Q: The target is a DUF6953 family protein from an unclassified Frigoribacterium, or possibly one domain of it: MTTAQDIAHWLLEQIQDNGQRRTYQERIVRIIRNDFGEAWSYRNQNGNWAIDRTILREFGKLKSDHLIWDRSDQSWRIVTDDQLDLIRQREERSKERRAAIKVAGEARIAALTDTERAALQARKGEAAARRAKYRADRAVE

The starting binder is an antibody Fv, numbered sequentially along each chain: VH: EVQLVESGGGLVKPGGSLKLSCAASGFRIRYSFMSWVRQTPEKRLEWVAMISGIKSDTYYPDSVKGRFTISRDNAKNTLYLQMSSLRSEDTAMYYCARLKPYARRYYWGQGTLVTVSA VL: DIQMTQSPASQSASLGESVTITCLASQTVNSEVAWYQQKPGKSPQLLIYAASKRADGVPSRFSGSGSGTKFSFKISSLQAEDFVSYYCQQSWRDTFTFGGGTKLEIK

Predicted starting complex, target first:
């Protein structure tokens, strides 16, 4: 009887066979549906076929640091040590940039006069009211 | 990195039996669709046995059904072909083959020779 | 099972010429066709998979085309080492069936 752990090991082997070449999730899910059964897939929120969550949970237990998921094209690949280092450096730089933006934003708010702060809160309240009305209007339709 | 090494071939008389082995490395045979393919002296290629991955469903053509049995030992990562009631027309080079479904291609070993002759 | 009818069974050609080998499947196999080269004393070696994709390290003079039931394999600018045997193979249902082979001989 085929288990989610079995299919997770199979998935790891497909990725390892491709090595540094990309293994696309869309192609994998088609193979899983054909070879293991449609029950191992579901329609996600975007209407695309997705791999059953229990398979991905078991697969997560098998992955190494060198097995990289690329969210932009929904693929896996195996990377070299140098490539892994570059990926980690890019992630760290992105975290630093987001943190700097947050700190700068907080400093701007802290520097506001009382009048400016009141005006900002009024604009935030007006925007929230517009969003709530929009949602209420769409819910009646 | 992926290797398939066949062994166990030899000379056998008609009506005899022989067991072929295929040692696999670089992947887990338990999860793989595996096959035995033979090449006759006339250079014709014929599949003679298949075993699915985890389910281990087996398939044979009519020419060998009831005489050949494919099996595997997952602990040893080894595929087998038990041949019995051998005939002269079973003389061939026997290859072990692995299906790579994402790449949609088959990977072959180097073969082991079986000769059935009186 | 799906029958693969390969033609011609043999072909003579000269160095530098081009040849085309054909396989017909008895029912659709979409693009699940591979082409193998077999040199004397060796196992078959993959040249083309998925009907038209070259395996790694395969020279560009080898090409494949087709889908459904009719498949072609072409060797352009024949080299001396190309005068060996070639086989098509379908893999549509995880069983594989081979064409009868084509022996390419130098004129």
């Amino acid at each position: 009887m085929t288990t989610a752990q079995d299919i997770a090991h199979w998935l790891l082997e497909q990725i390892q066979d491709n090595g540094q070449r990309r293994t696309y999730q869309e192609r994998i899910v088609r193979i899983i549906r054909n070879d293991f059964g449609e029950a191992w897939s579901y329609r996600n929120q975007n209407g695309n076929w997705a791999i059953d969550r229990t398979i991905l949970r078991e697969f997560g237990k098998l992955k190494s640091d060198h097995l990289i998921w690329d969210r932009s094209d929904q693929s896996w690949r195996i990377v070299t040590d140098d490539q892994l280092d570059l990926i980690r450096q890019r992630e760290e730089r992105s975290k630093e940039r987001r943190a700097a933006i947050k700190v700068a934003g907080e400093a701007r708010i802290a520097a506001l006069t009382d009048t400016e702060r009141a005006a900002l809160q009024a604009r935030k309240g007006e925007a929230a009211a517009r969003r709530a009305k929009y949602r209420a209007d769409r819910a009646v339709e | 990195e992926v290797q398939l090494v066949e062994s166990g071939g030899g000379l056998v008389k008609p009506g005899g039996s022989l067991k072929l082995s295929c040692a696999a490395s670089g992947f887990r045979i338990r999860y793989s669709f595996m096959s035995w393919v033979r090449q006759t002296p006339e250079k014709r290629l014929e599949w003679v046995a298949m075993i699915s991955g985890i389910k281990s469903d087996t398939y044979y053509p009519d020419s060998v059904k009831g005489r050949f049995t494919i099996s595997r030992d997952n602990a040893k990562n080894t595929l087998y072909l038990q041949m019995s009631s051998l005939r002269s027309e079973d003389t061939a080079m026997y290859y072990c083959a692995r299906l790579k479904p994402y790449a949609r291609r088959y990977y072959w070993g180097q073969g082991t020779l079986v000769t059935v002759s009186a | 099972d799906i029958q693969m009818t390969q033609s011609p069974a043999s072909q003579s050609a000269s160095l530098g010429e081009s040849v085309t080998i054909t396989c017909l499947a008895s029912q659709t196999v979409n693009s699940e066709v591979a082409w193998y080269q077999q040199k004397p004393g060796k196992s078959p070696q993959l040249l083309i998979y998925a009907a038209s994709k070259r395996a790694d390290g395969v020279p560009s003079r080898f090409s494949g085309s087709g889908s459904g039931t009719k498949f072609s394999f072409k060797i352009s600018s024949l080299q001396a080492e190309d005068f060996v045997s070639y086989y098509c193979q379908q893999s549509w249902r995880d069983t594989f069936t081979f064409g009868g082979g084509t022996k390419l001989e130098i004129k």

Where does it sit?

A: Mostly against target helices carrying acidic Asp6, Glu13, Asp17 and Asp35, hydrophobic Trp10, Ile28, Ile31 and Phe36, and basic Arg27. A target loop adds Arg21, Thr23 and Tyr24. Every structure and outcome here is predicted, and nothing is measured.

Q: Heavy Tyr102 rests against target Asn18, Thr23, Arg27, Ile28 and Ile31. It hydrogen-bonds to the Tyr24 backbone, and its own backbone bonds to Arg27. Frankly, is heavy Y102L bad news for binding?

A: Yes, predicted binding suffers. The candidate has no reliable pose, so any role for the lost ring and hydroxyl is an inference.

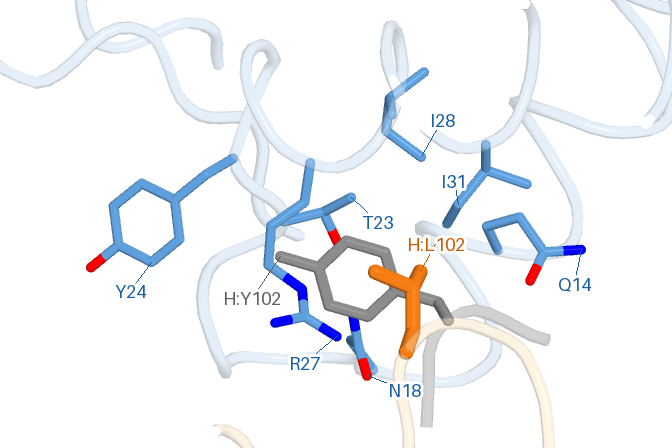
Heavy Y102L, with the old side chain gray, the new one orange, and target residues including Tyr24, Arg27 and Ile28 blue. Dashes in these pictures mark polar contacts in a single prediction; the text counts only contacts that most of the models share.

Q: Heavy Tyr31 lies against target Asp6, His9 and Glu13. True or false: heavy Y31H would outperform the reference, meaning the best design so far.

A: False, it is predicted to underperform. Its placement is uncertain, but a smaller, more polar ring may cover this helix less well.

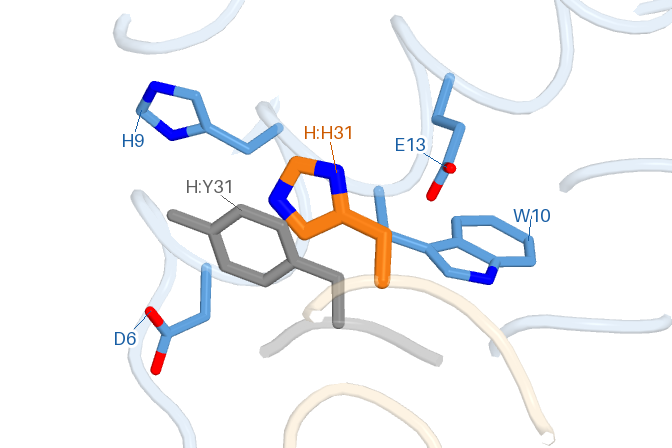
Heavy Y31H beside target Asp6, His9, Trp10 and Glu13.

Q: Heavy Arg104 sits near target Arg27, another positive charge. Could heavy R104I give a tighter hold?

A: No, a looser hold is predicted, with no dependable pose. Removing a repulsion sounds helpful, and the contacts don't explain the loss.

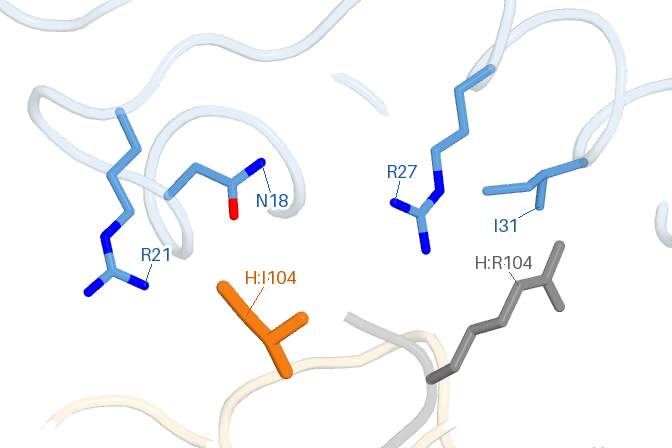
Heavy R104I laid onto the reference pose, near target Asn18, Arg21 and Arg27.

Q: Does heavy Y31R, replacing the ring against target Asp6, His9 and Glu13, give better affinity?

A: No, poorer computed affinity. No trustworthy pose emerges, but a charge that complements the nearby acids apparently cannot replace the ring.

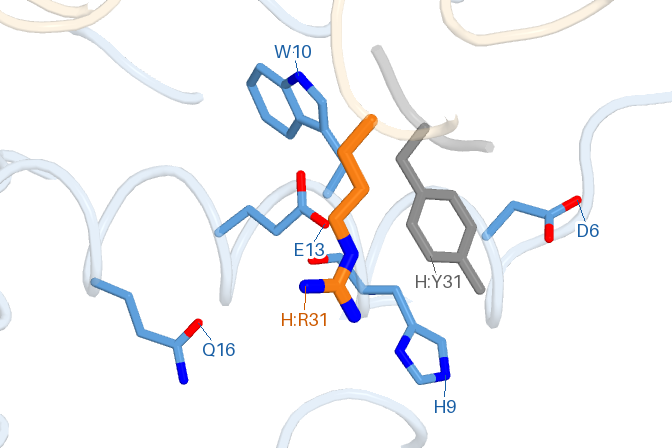
Heavy Y31R laid onto the reference pose, near target Asp6, His9 and Glu13.

Q: Heavy Pro101 touches target Trp10 and Gln14. Is heavy P101V bad news for binding?

A: No, good news: predicted binding rises greatly, and this becomes the reference. Valine meets target Ile31, while heavy Ile54 gains contact with target Trp10. Releasing proline's backbone constraint may let a branched hydrocarbon settle against this hydrophobic patch.

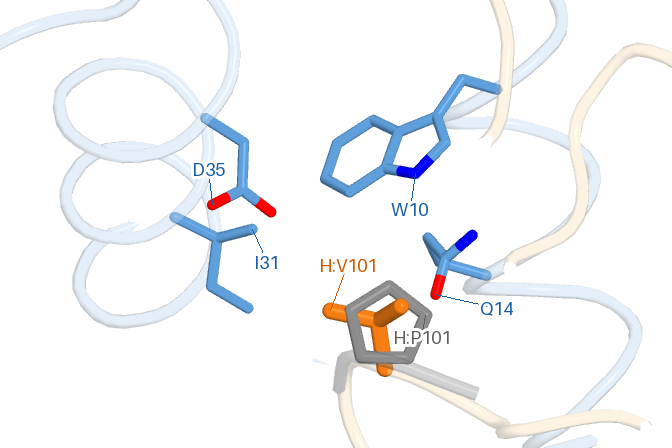
Heavy P101V among target Trp10, Gln14, Ile31 and Asp35.

Q: Heavy Arg30 forms a salt bridge with target Asp6. True or false: heavy R30Y would outperform the reference.

A: True, it is predicted to bind better, and it is carried forward. Tyrosine both hydrogen-bonds to Asp6 and leans against it, which may be worth more than an exposed charge pair. The gain comes although heavy Arg28 loses a hydrogen bond to target His9, and heavy Ile54 leaves target Trp10.

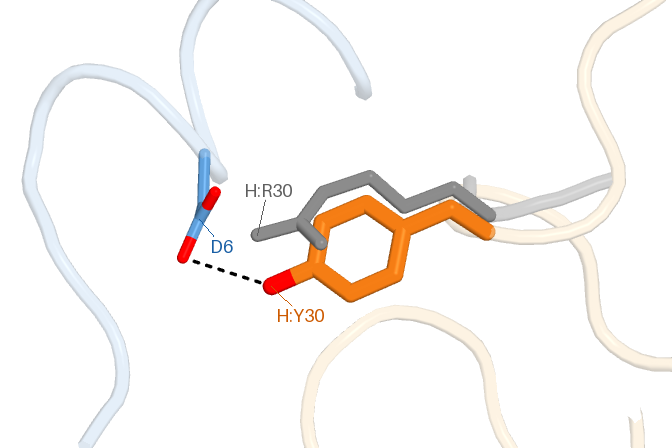
Heavy R30Y next to target Asp6.

Q: Heavy Tyr102 now contacts target Asn18, Thr23, Arg27 and Ile28, keeping its hydrogen bonds. Could heavy Y102D tighten the hold?

A: No, the modelled hold is far looser, and the pose is unresolved. Aspartate might seem suited to target Arg27, but it probably fills too little space and is costly to bury.

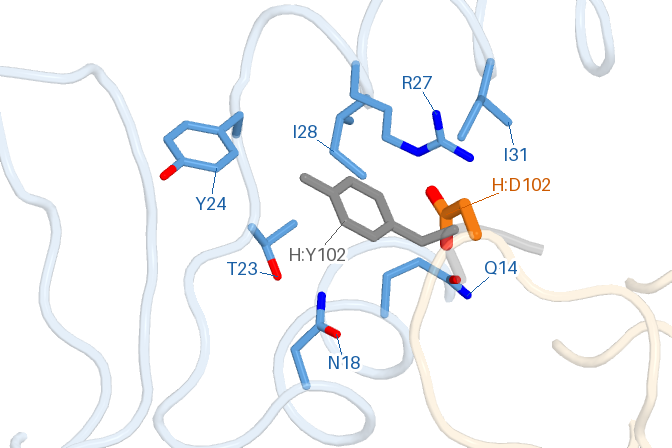
Heavy Y102D with target Asn18, Thr23, Arg27 and Ile28.

Q: Does heavy Y102L, replacing that same ring between target Asn18 and Ile28, give better affinity in the current reference?

A: No, far poorer predicted affinity. Leucine touches target Gln14, Arg27, Ile28 and Ile31, but lacks the hydrogen bonds to Tyr24 and Arg27. Among other rearrangements, heavy Arg98 loses its salt bridge to target Glu13. Hydrophobic contact alone seems insufficient.

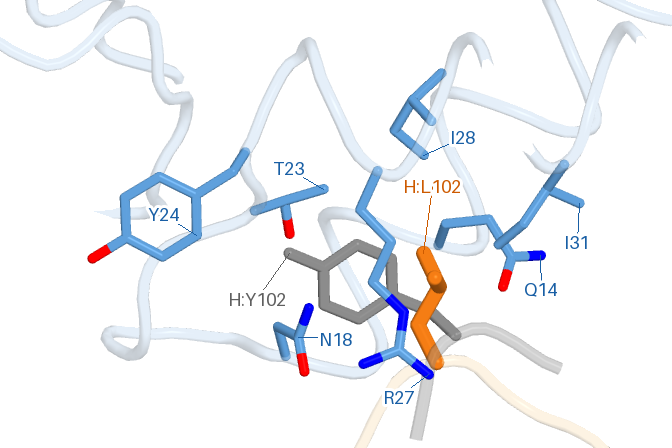
Heavy Y102L with target Gln14, Arg27, Ile28 and Ile31.

Q: Heavy Ser32 hydrogen-bonds to target Glu13. Is heavy S32T bad news?

A: Yes, predicted binding suffers badly. Threonine makes no lasting target contact. Despite some new contacts elsewhere, heavy Arg98 loses its bridge to Glu13, and heavy Tyr102 parts from target Asn18. The added methyl may crowd a closely fitted polar network.

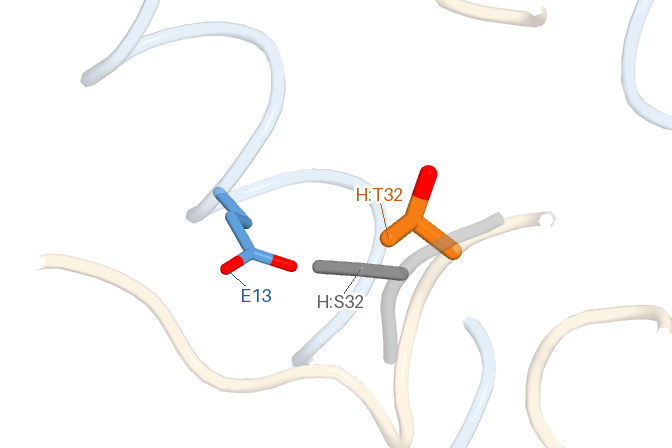
Heavy S32T next to target Glu13.

Q: Heavy Lys55 only grazes target Thr2 and Asp35. True or false: heavy K55H would outperform the reference.

A: False, it is expected to underperform. Histidine gains a hydrogen bond to Thr2, but heavy Ser32 loses its bond to target Glu13, plausibly a poor trade.

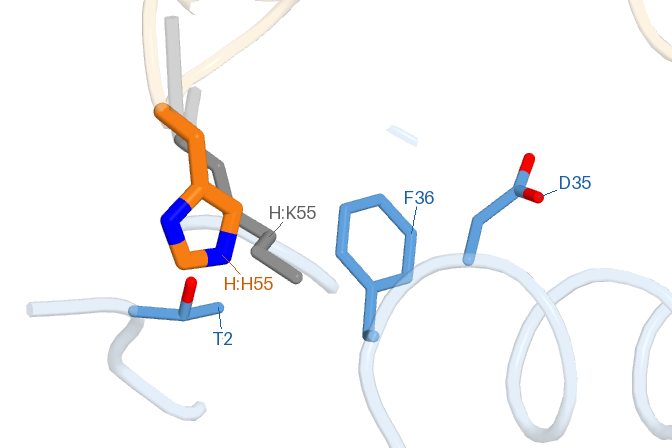
Heavy K55H near target Thr2, Asp35 and Phe36.

Q: Heavy Arg105 lies close to the like-charged target Arg21. Could heavy R105T give a tighter hold?

A: Yes, a tighter predicted hold, making this the reference. Threonine itself has no persistent target contact. However, the light Arg54 backbone now hydrogen-bonds to Arg21, light Glu32 forms a salt bridge with target Arg27, and heavy Tyr31 regains target Glu13. Relieving the repulsion probably lets the light chain engage this basic patch.

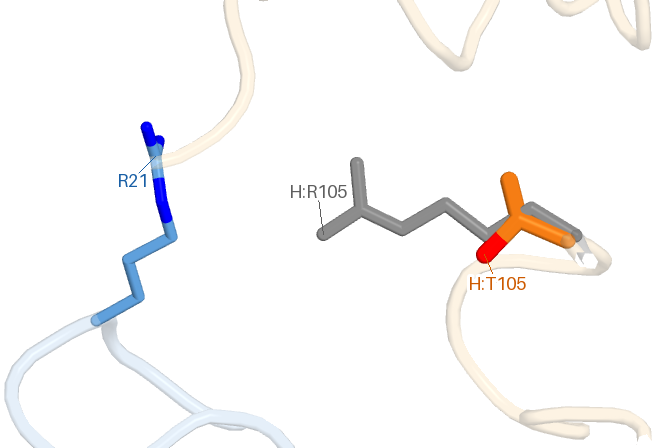
Heavy R105T next to target Arg21.

Q: Heavy Tyr31 covers target Asp6, His9 and Glu13. Does heavy Y31N give better affinity?

A: No, much poorer computed affinity. Asparagine just brushes Glu13, and the binder shifts. Heavy Tyr30 loses target Asp6, and heavy Lys55 loses its hydrogen bond to the target Asp35 backbone. The ring may brace the surrounding interface.

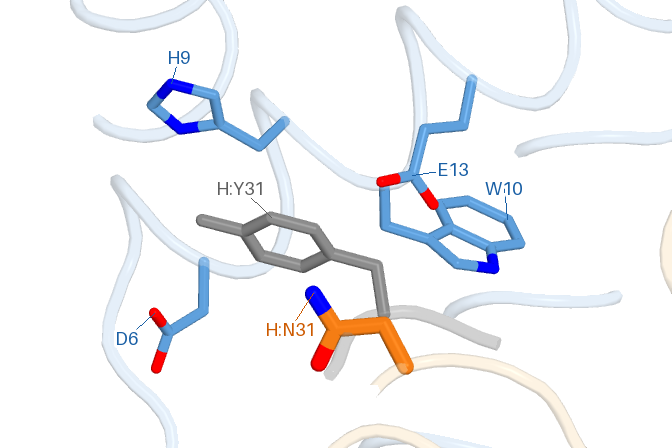
Heavy Y31N beside target Asp6, His9, Trp10 and Glu13.

Q: Heavy Tyr102 retains its contacts around target Tyr24 and Arg27, and its backbone now also bonds to target Gln14. Is heavy Y102K bad news?

A: Yes, predicted binding suffers severely. The candidate cannot be placed with confidence, though a flexible positive side chain near Arg27 is probably a poor match.

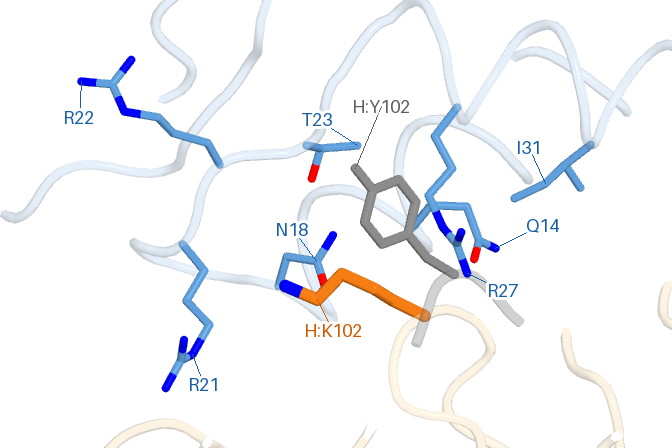
Heavy Y102K laid onto the reference pose, near target Asn18, Arg21 and Arg27.

Q: True or false: heavy Y102T, removing the ring from target Asn18, Thr23, Arg27 and Ile28, would outperform the reference.

A: False, it is predicted to fall far short. Threonine hydrogen-bonds to Asn18 and keeps the backbone bond to Arg27, but the ring's packing and the bonds to target Gln14 and Tyr24 disappear. A hydroxyl without tyrosine's reach and bulk appears inadequate.

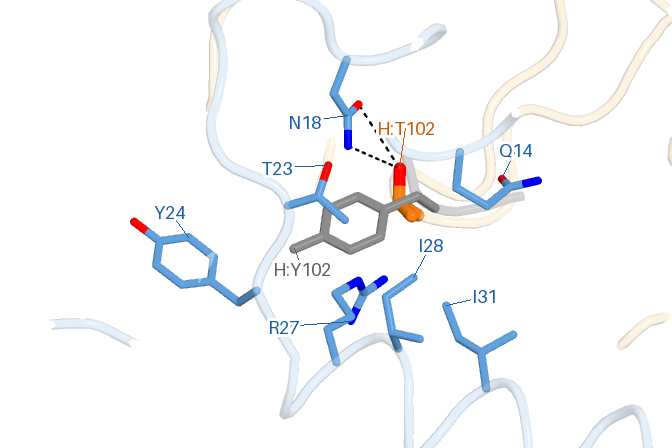
Heavy Y102T with target Gln14, Asn18, Tyr24 and Arg27.

Q: Light Arg54 hydrogen-bonds through its backbone to target Arg21. Could light R54Y tighten the hold?

A: No, the modelled hold stays similar, so the reference stands. Tyrosine makes the same backbone bond, which likely explains why the swap matters little.

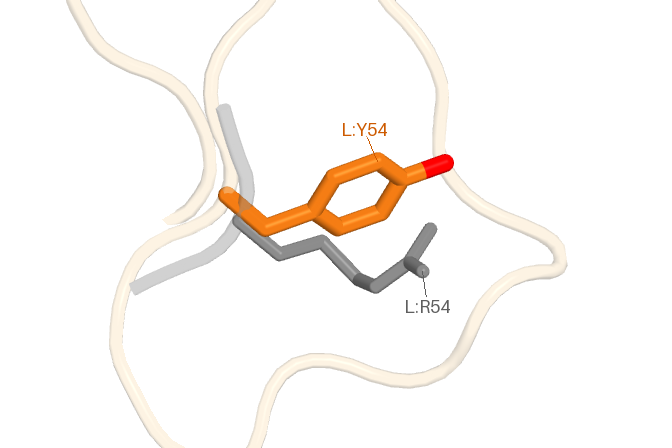
Light R54Y, with no target residue close enough to draw.

Q: Does heavy Y31F, taking the hydroxyl off the ring against target Asp6, His9 and Glu13, give better affinity?

A: No, about equal predicted affinity, and tyrosine stays. Phenylalanine keeps those contacts and adds target Trp10, while heavy Lys55 loses its bond to target Asp35 and heavy Arg104 approaches target Arg27. The ring seems to matter more than the hydroxyl.

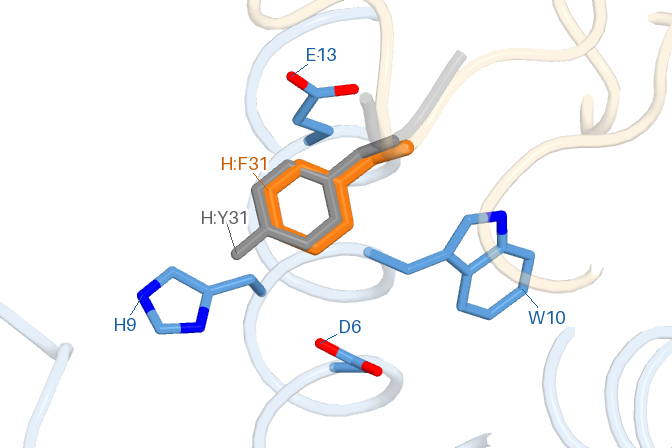
Heavy Y31F beside target Asp6, His9, Trp10 and Glu13.

Q: Which design comes out best overall?

A: Heavy R30Y/P101V/R105T, which has a confidently modelled interface and is predicted to bind far better than the start: VH: EVQLVESGGGLVKPGGSLKLSCAASGFRIYYSFMSWVRQTPEKRLEWVAMISGIKSDTYYPDSVKGRFTISRDNAKNTLYLQMSSLRSEDTAMYYCARLKVYARTYYWGQGTLVTVSA VL: DIQMTQSPASQSASLGESVTITCLASQTVNSEVAWYQQKPGKSPQLLIYAASKRADGVPSRFSGSGSGTKFSFKISSLQAEDFVSYYCQQSWRDTFTFGGGTKLEIK

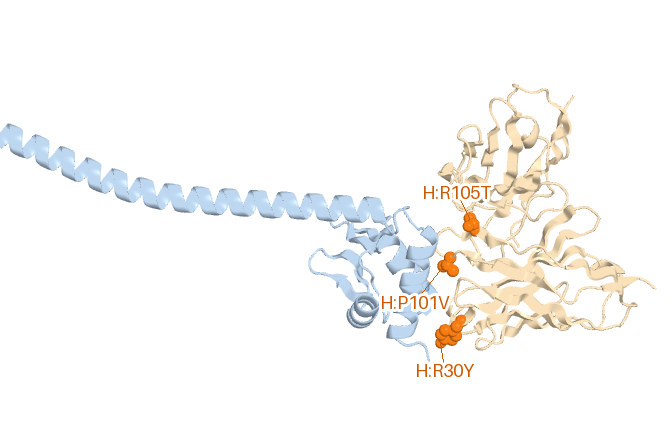
The whole final complex, with the target pale blue, the binder pale orange, and side chains that differ from the start as orange spheres.

Q: What does this target want from a binder?

A: The predictions favor aromatic anchors: tyrosine at heavy 102, combining broad packing with a bond to the target Tyr24 backbone, and tyrosine or phenylalanine at heavy 31. They also favor heavy Tyr30 against target Asp6, heavy Val101 against target Ile31, small heavy Ser32 bonded to target Glu13, and positive heavy Arg98 bridging target Glu13 and Asp17.

At target Arg21 and Arg27, they favor neutral threonine at heavy 105, with acidic light Asp56 and Glu32 supplying salt bridges. Removing positive charge is no general rule, though, since heavy R104I and K55H both lower predicted binding. The changes most to avoid are giving up either aromatic anchor and adding a branch at heavy 32.